The target was an IraD/Gp25-like domain-containing protein from Hyphomicrobiales.

Target sequence: MASAVGTGIDRETGLPLSGWPHVEQSIRVIFTTYFGTRVMRRWFGSLVPALLGENINPSTLLRFFTAIYAGLSFEPRFALTRIQVLSEADELRSGKLRLEIEGQYRPRGHLGDFTTDRTARMILFFGG

Starting minibinder sequence: SRPLQNLIRGFEESKSTEDDIQAFIKFLEALIEEEKNPKYKKRYKEKLEKAKKEDDPLQIAYILIDLFNEIKENN

In silico complex, binder last:
């Protein structure tokens, strides 16, 4: 019996999208929607990327990190194992935050099957 | 999860960078107490104590994030 792999539509092309590329798109959508909604503003404070051009202080870094961790809980096909700040000092001073997230790709996680296919990585950009 | 909910509440009630740091420390303490492997638990506690002794708030934040990464990587 064939098990379903998560599928959807590529937001840029309109064509079918499945597997890891679909999870990657889902994660980017979560952060577009999650950060942009009024629900997240309550505890996210003034950490919206619109504070560009200001140095990222320790509070901003911890809150961005927490928001990323919390947001990823909405995508069951990706089990976060590591967040790494990639930004150089001058990038941080200009309000640019580059993060690599690493985790386990679970193709059927949306169906409650948490069997891992492989480790997967992607980069998220905030600010600039 | 209860630790994440507590962290979010801590940020909402926070009035300073120090409050934010303390909220994140409490979050990591909760994760460390859930650790079943006593060798890993001990190592995590030692790294957390190093963060508590650091004077520079930005360095504290980096140490805390690195510790979180190690905890998640080992799970």
């Amino acid at each position: 019996m064939a098990s379903a792999v998560g599928t959807g539509i590529d937001r840029e092309t309109g064509l079918p999208l499945s597997g890891w590329p679909h999870v990657e798109q889902s994660i980017r959508v979560i952060f577009t929607t999650y950060f942009g909604t009024r629900v997240m503003r309550r505890w996210f404070g003034s950490l919206v990327p619109a504070l560009l051009g200001e140095n990222i202080n320790p509070s901003t870094l911890l809150r961005f990190f927490t928001a990323i961790y919390a947001g990823l809980s909405f995508e069951p096909r990706f089990a976060l194992t590591r967040i790494q700040v990639l930004s150089e000092a001058d990038e941080l001073r200009s309000g640019k935050l580059r993060l690599e997230i690493e985790g386990q790709y679970r193709p059927r996680g949306h169906l409650g099957d948490f069997t891992t296919d492989r480790t997967a990585r992607m980069i998220l950009f905030f600010g600039g | 999860s209860r630790p994440l909910q507590n962290l979010i509440r801590g940020f909402e009630e926070s009035k300073s960078t120090e409050d934010d740091i303390q909220a994140f420390i409490k979050f990591l303490e909760a994760l460390i107490e859930e650790e079943k492997n006593p060798k890993y638990k001990k190592r995590y506690k030692e790294k957390l104590e190093k963060a508590k002794k650091e004077d520079d708030p930005l360095q504290i934040a980096y140490i805390l994030i690195d510790l979180f990464n190690e905890i998640k990587e080992n799970n």

All structures were predicted, and the effect of each mutation was inferred from those predictions rather than measured.

The first variant carried E73K, reversing a charge on the binder's helix 4 where the glutamate formed a salt bridge with target R82. Predicted affinity was about the same, so the starting design remained the baseline. The lysine gave up the bridge and only grazed target T81, which suggested that this ion pair contributed little to the starting interface.

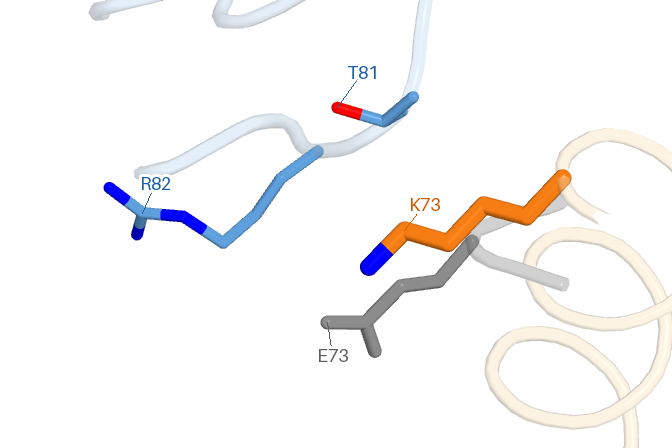
Binder mutation E73K, with the old side chain in gray, the new one in orange, and target T81 and R82 in blue. In every panel, a dashed line is a polar contact in that particular model; the discussion ignores those that don't recur across predictions.

Next came L7F with K72E. Binder L7, on helix 1, rested against target T66, while K72, on helix 4, just reached target Y69, L80 and T81. The pair was strongly disfavored by the calculation, and the binder could no longer be placed with confidence. Crowding by the larger ring was plausible, but could not be separated from the charge reversal.

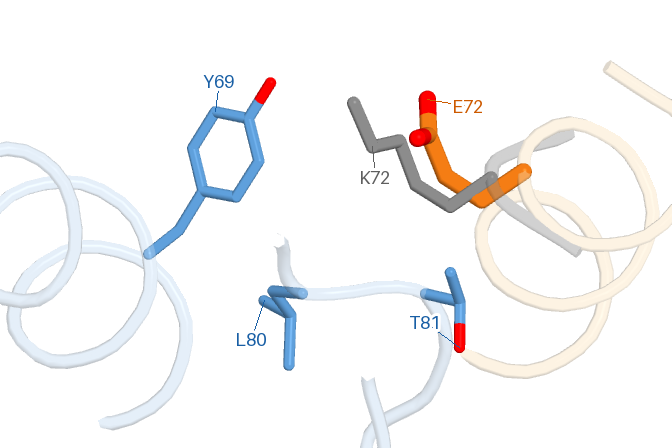
Binder mutation K72E beside target Y69, L80 and T81.

L7T changed the same leucine facing target T66, this time alongside S14E, in a loop skimming target R63, and D66K, at a helix 4 position with no steady target contact. This variant underperformed badly in silico and gave no reliable complex. Threonine is shorter and less suited to a helix than leucine, so packing may have suffered, though either new charge could also have mattered.

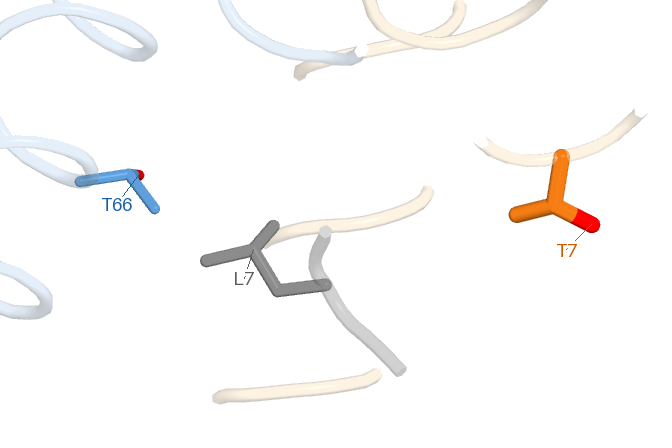
Binder mutation L7T near target T66, with the variant laid onto the baseline pose.

The next variant combined T17I, I65L and F68L. On helix 2, binder T17 touched target P58 and hydrogen-bonded to target S59. On helix 4, I65 lay against target L61, L62 and F65, and F68 against target F65 and Y69. Predicted affinity was higher, and all three mutations entered the baseline. Binder I17 kept the contact with target P58 without the hydrogen bond, L65 now met target F65 and I83, and L68 only brushed target Y69. Binder Y62 also gained target V85. Helix 4 may have settled more comfortably against the target strand bearing I83 and V85, but no single mutation could be credited.

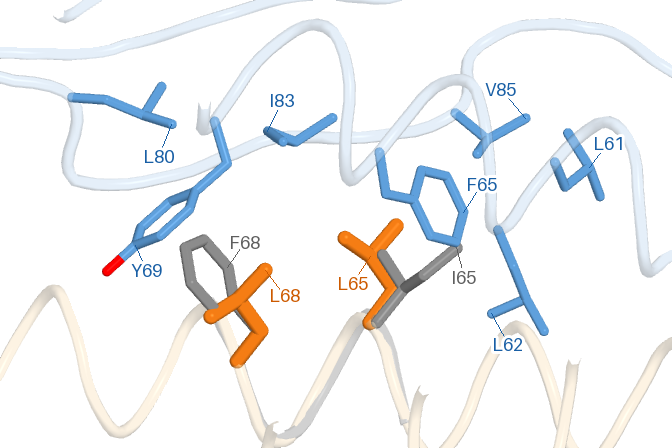
Binder mutations I65L and F68L among target L61, L62, F65, Y69, L80, I83 and V85.

On that baseline, L7K replaced the leucine against target T66, while P57S and L58A altered two helix 4 residues that sat against target P58. The combination was expected to hurt considerably, and no dependable binding mode emerged. All three mutations reduced nonpolar character at contact sites, a likely cost, although their shares were unknown.

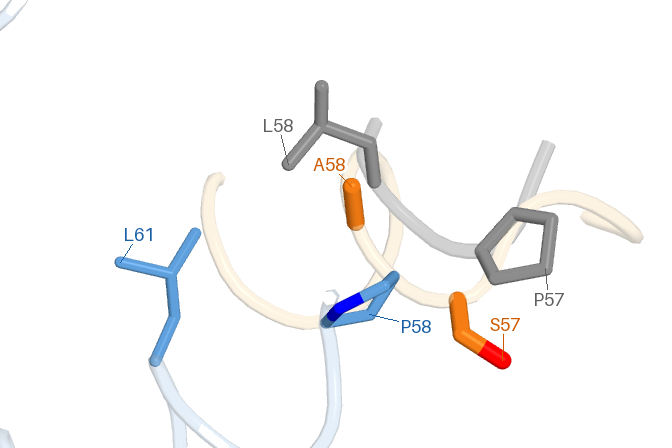
Binder mutations L58A and P57S near target P58 and L61, with the variant superposed on the baseline pose.

F11D, F24I and L65I were tried together. Binder F11, on helix 1, nestled among target F44, L62, R63 and T66, with a backbone hydrogen bond to R63. F24, on helix 2, met target L62 and F65, and L65 met target F65 and I83. Predicted affinity fell sharply, leaving the binder's position uncertain. Burying a carboxylate in place of a phenyl ring is usually costly, which made F11D the leading suspect, though an unproven one.

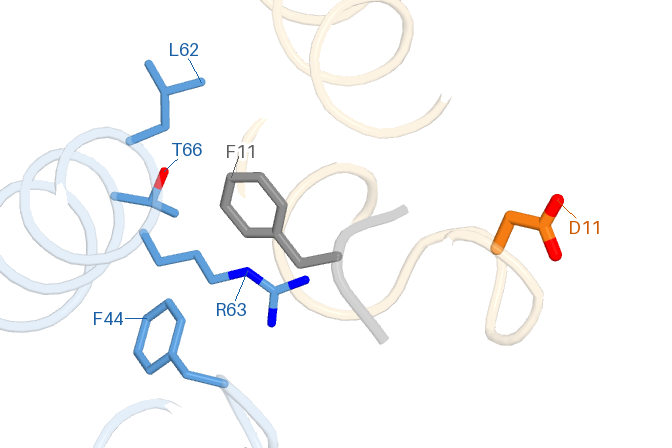
Binder mutation F11D, overlaid on the baseline pose, with target F44, L62, R63 and T66.

Y62F removed the hydroxyl from a helix 4 tyrosine that touched target L61 and V85, and I63M changed its neighbor, which had no steady partner on the target. The calculation strongly disfavored the pair. Binder F62 kept target L61 but not V85, and binder F27 lost target Y69, although binder L58 and L68 picked up target I56 and Y69, respectively. The interface seemed to have shifted, and either mutation could have moved it.

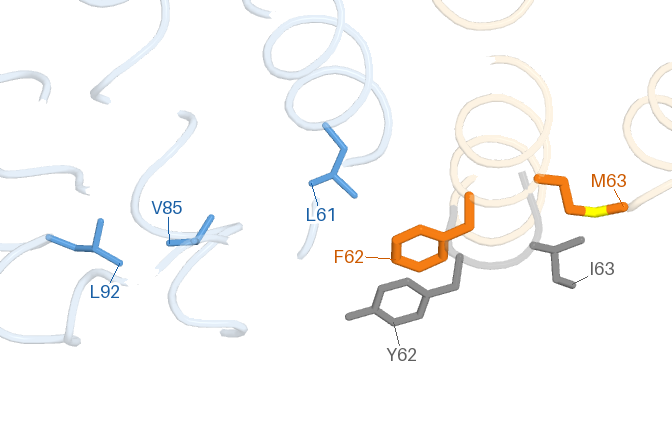
Binder mutations Y62F and I63M with target L61, V85 and L92.

Another variant brought together I8M, R43K and N69V. Binder I8, on helix 1, leaned on target W43, whereas R43, on helix 3, made no lasting target contact. N69, on helix 4, lay against target R82 and hydrogen-bonded to the backbone of target I83. This set underperformed by a wide margin in silico. M8 only skimmed target V39 and T66, and V69 touched target F65 and T81 instead of its former partners. Binder Y62, K72 and E73 lost target V85, T81 and R82, respectively. A valine side chain cannot hydrogen-bond, so helix 4 may have lost a tether to the strand, perhaps compounded by looser packing at position 8.

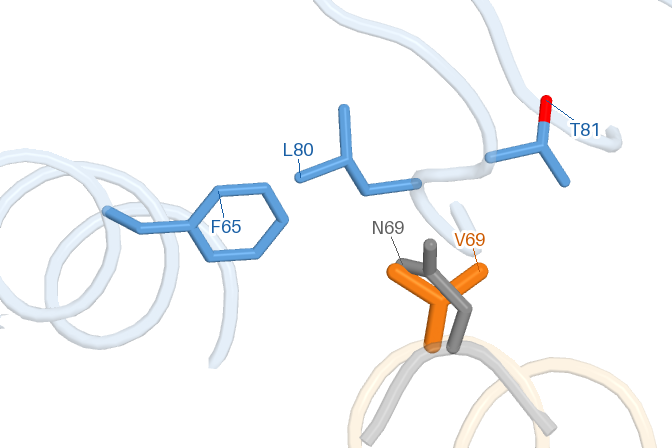
Binder mutation N69V near target F65, L80 and T81, with the old binder laid onto the new pose.

F11L shrank the side chain lodged among target F44, L62, R63 and T66, while A61Q enlarged a helix 4 alanine facing target L62. Predicted affinity was far lower, with no trustworthy pose to inspect. Leucine may have underfilled the ring's space, or glutamine may have been too long and polar for the alanine's site.

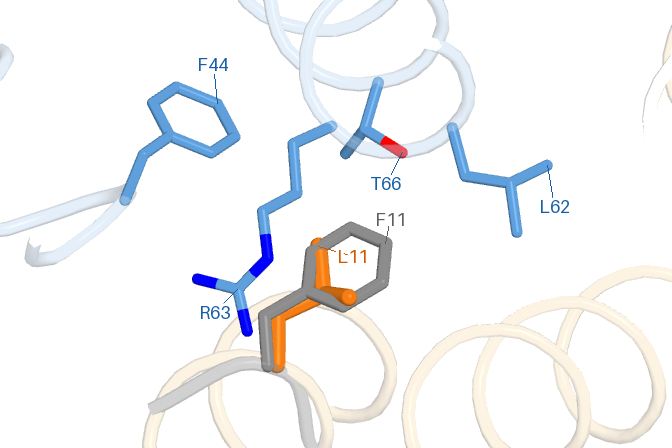
Binder mutation F11L, placed on the baseline pose, among target F44, L62, R63 and T66.

Y62V and L65Y in effect moved a tyrosine one turn along helix 4, from a position touching target L61 and V85 to one touching target F65 and I83. The exchange was expected to hurt greatly, and the complex was not confidently predicted. A gap at binder position 62, crowding at 65, or both could have been responsible.

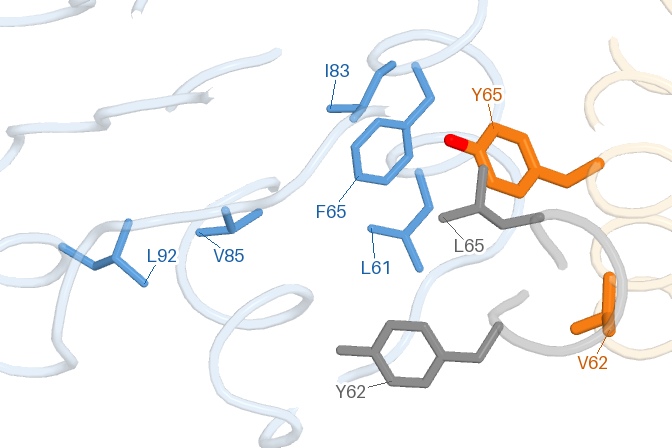
Binder mutations L65Y and Y62V with target L61, F65, I83, V85 and L92.

Then came F11E, F24D and K72L. Between them, the two binder phenylalanines covered target F44, L62, R63, F65 and T66, and the lysine lay along target Y69 and T81. The calculation heavily disfavored this variant and found no convincing placement for it. Two carboxylates on a largely nonpolar face were the probable cause, and would have masked any effect of K72L.

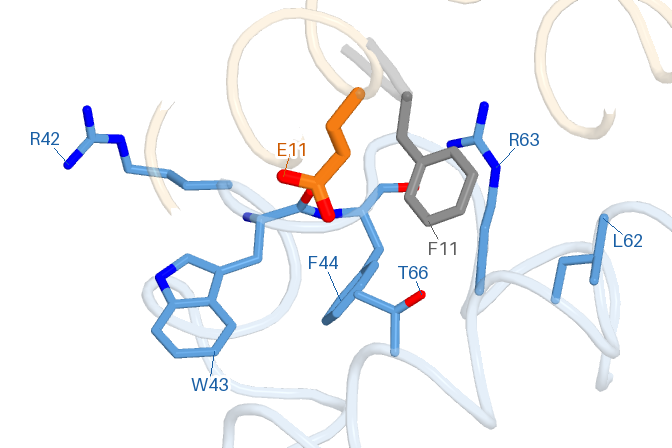
Binder mutation F11E, superposed on the baseline pose, with target R42, W43, F44, L62, R63 and T66.

E70D, on its own, shortened an acidic side chain on helix 4 that had no steady contact with the target. It outperformed the baseline in silico and was carried forward. The aspartate made no steady contact either, but binder L68 now rested on target Y69. A small adjustment of the helix was conceivable, although the contacts offered no direct explanation.

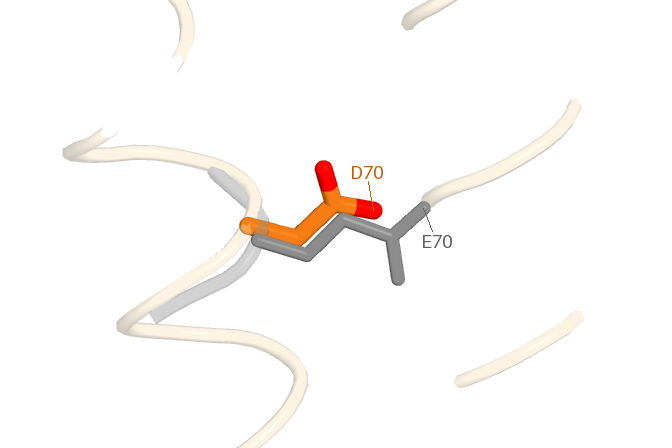
Binder mutation E70D, with no target residue close enough to be drawn.

F11W was combined with K26E and K72F. In this baseline, binder F11 met target L62, R63 and T66 and kept its backbone hydrogen bond to R63. K26, on helix 2, had no regular target partner, and K72 touched target Y69 and T81. Predicted affinity dropped steeply. W11 added target F44 but lost the hydrogen bond, and F72 held only target Y69. Despite some new contacts elsewhere, binder L4, L7 and F24 came away from target A70, T66 and F65, respectively. The bulkier rings may have pried part of the interface open.

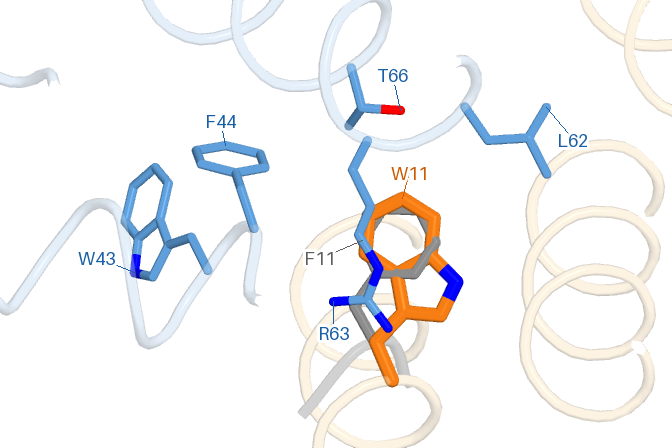
Binder mutation F11W among target W43, F44, L62, R63 and T66.

R9K exchanged one basic residue for another at a helix 1 position without a steady target contact. It was strongly disfavored by the calculation. The lysine likewise stayed off the target, yet binder F24, Y62 and L65 lost target F65, V85 and I83, respectively, while binder A61 gained target P58 and binder L65 gained target L62. The contacts did not explain why so mild a substitution had such distant effects.

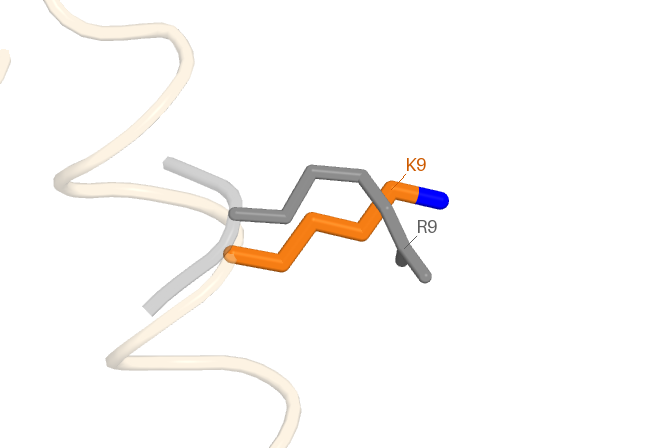
Binder mutation R9K, with no target residue near enough to show.

D20Q and F24W both fell on helix 2. Binder D20 hydrogen-bonded to target S59 and formed a salt bridge with target R63, while F24 sat against target L62 and F65. In silico, the variant underperformed severely. Q20 kept the hydrogen bond but not the bridge, and W24 retained its neighbors and added a hydrogen bond to target T66. Binder F11, however, lost target T66 and its bond to target R63, and binder L68 lost target Y69. The missing charge, the larger ring or both may have unsettled the surrounding packing.

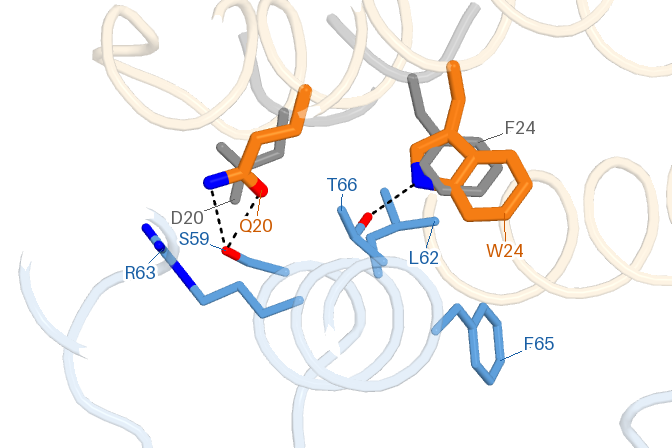
Binder mutations F24W and D20Q with target S59, L62, R63, F65 and T66.

On helix 4, L67V trimmed a residue with no persistent target contact, and K72L replaced the lysine lying along target Y69 and T81. The pair was expected to help and joined the baseline. V67 remained out of contact, L72 kept both partners and added target L80, and binder L64 gained target L62. Leucine plausibly suited this fairly nonpolar patch better than a charged side chain, although V67 could have contributed by altering the binder's own packing.

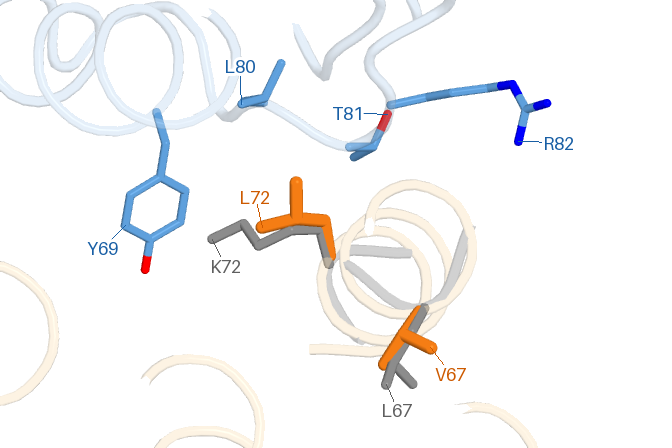
Binder mutations K72L and L67V with target Y69, L80, T81 and R82.

S14M and L58F enlarged the loop serine that grazed target R63 and the helix 4 leucine on target P58. Predicted affinity was essentially unchanged, and the baseline stood. M14 still only brushed target R63, while F58 spread across target N57, P58 and L61. Binder E12 and Y62 gained target R42 and L61, respectively, but binder I17 lost target S59. The broader contact apparently brought no net benefit.

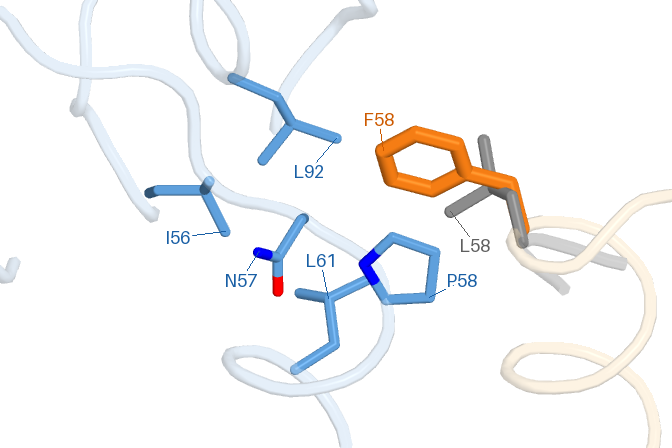
Binder mutation L58F beside target I56, N57, P58, L61 and L92.

E12K reversed a helix 1 charge at the fringe of target R42 and W43, while A61E and L64V changed two helix 4 residues that both touched target L62. The calculation disfavored this variant by a large margin. K12 lay against target W43 and E61 against target P58 and L62, but V64 scarcely reached target L62. Binder F24 and L68 also lost target F65 and Y69, respectively. A charge beside nonpolar target residues, together with the shortened side chain at 64, offered a likely reason, though E12K could not be excluded.

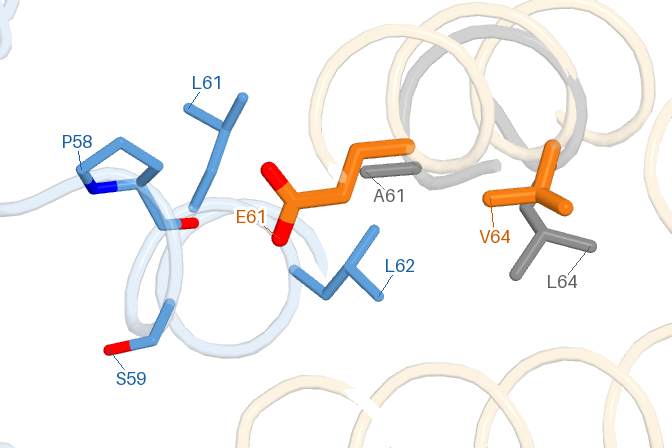
Binder mutations A61E and L64V with target P58, S59, L61 and L62.

The best design overall carried T17I, I65L, L67V, F68L, E70D and K72L. It far outperformed the starting design in silico, and its interface was predicted with confidence.

Final sequence: SRPLQNLIRGFEESKSIEDDIQAFIKFLEALIEEEKNPKYKKRYKEKLEKAKKEDDPLQIAYILLDVLNDILENN

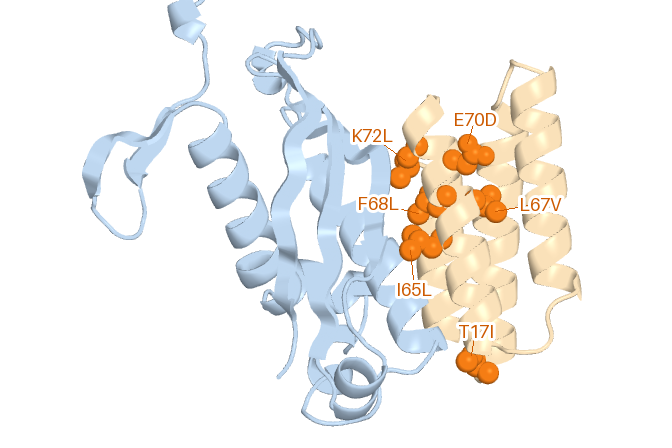
The whole final complex, with the target in pale blue, the binder in pale orange, and side chains that differ from the start as orange spheres.

Taken together, the predictions favored a closely fitted nonpolar face over the target's helical residues P58, L62, F65, T66 and Y69. At its center were binder F11 and F24, with a small A61 and leucines at 64, 65 and 68. Around them, binder L4, L7 and F27 extended the packing, I8 met target W43 and F44, and I17, P57 and L58 surrounded target P58. On the target's strand, the favored arrangement put binder Y62 against V85, L65 against I83 and L72 against L80 and T81. The polar contacts to retain were binder D20 with target S59 and R63, and binder N69 with the backbone of target I83. The salt bridge from binder E73 seemed dispensable, at least in the starting design, and binder positions 14 and 58 tolerated larger side chains.

The calculation disfavored every variant that altered binder L7, F11, F24, A61 or Y62, although each also carried other mutations, and R9K showed that a position off the interface could be sensitive too. On that evidence, the predictions favored keeping those residues and using medium-sized aliphatic side chains at 17, 65, 68 and 72, while avoiding new charges on the nonpolar face and larger rings at its center.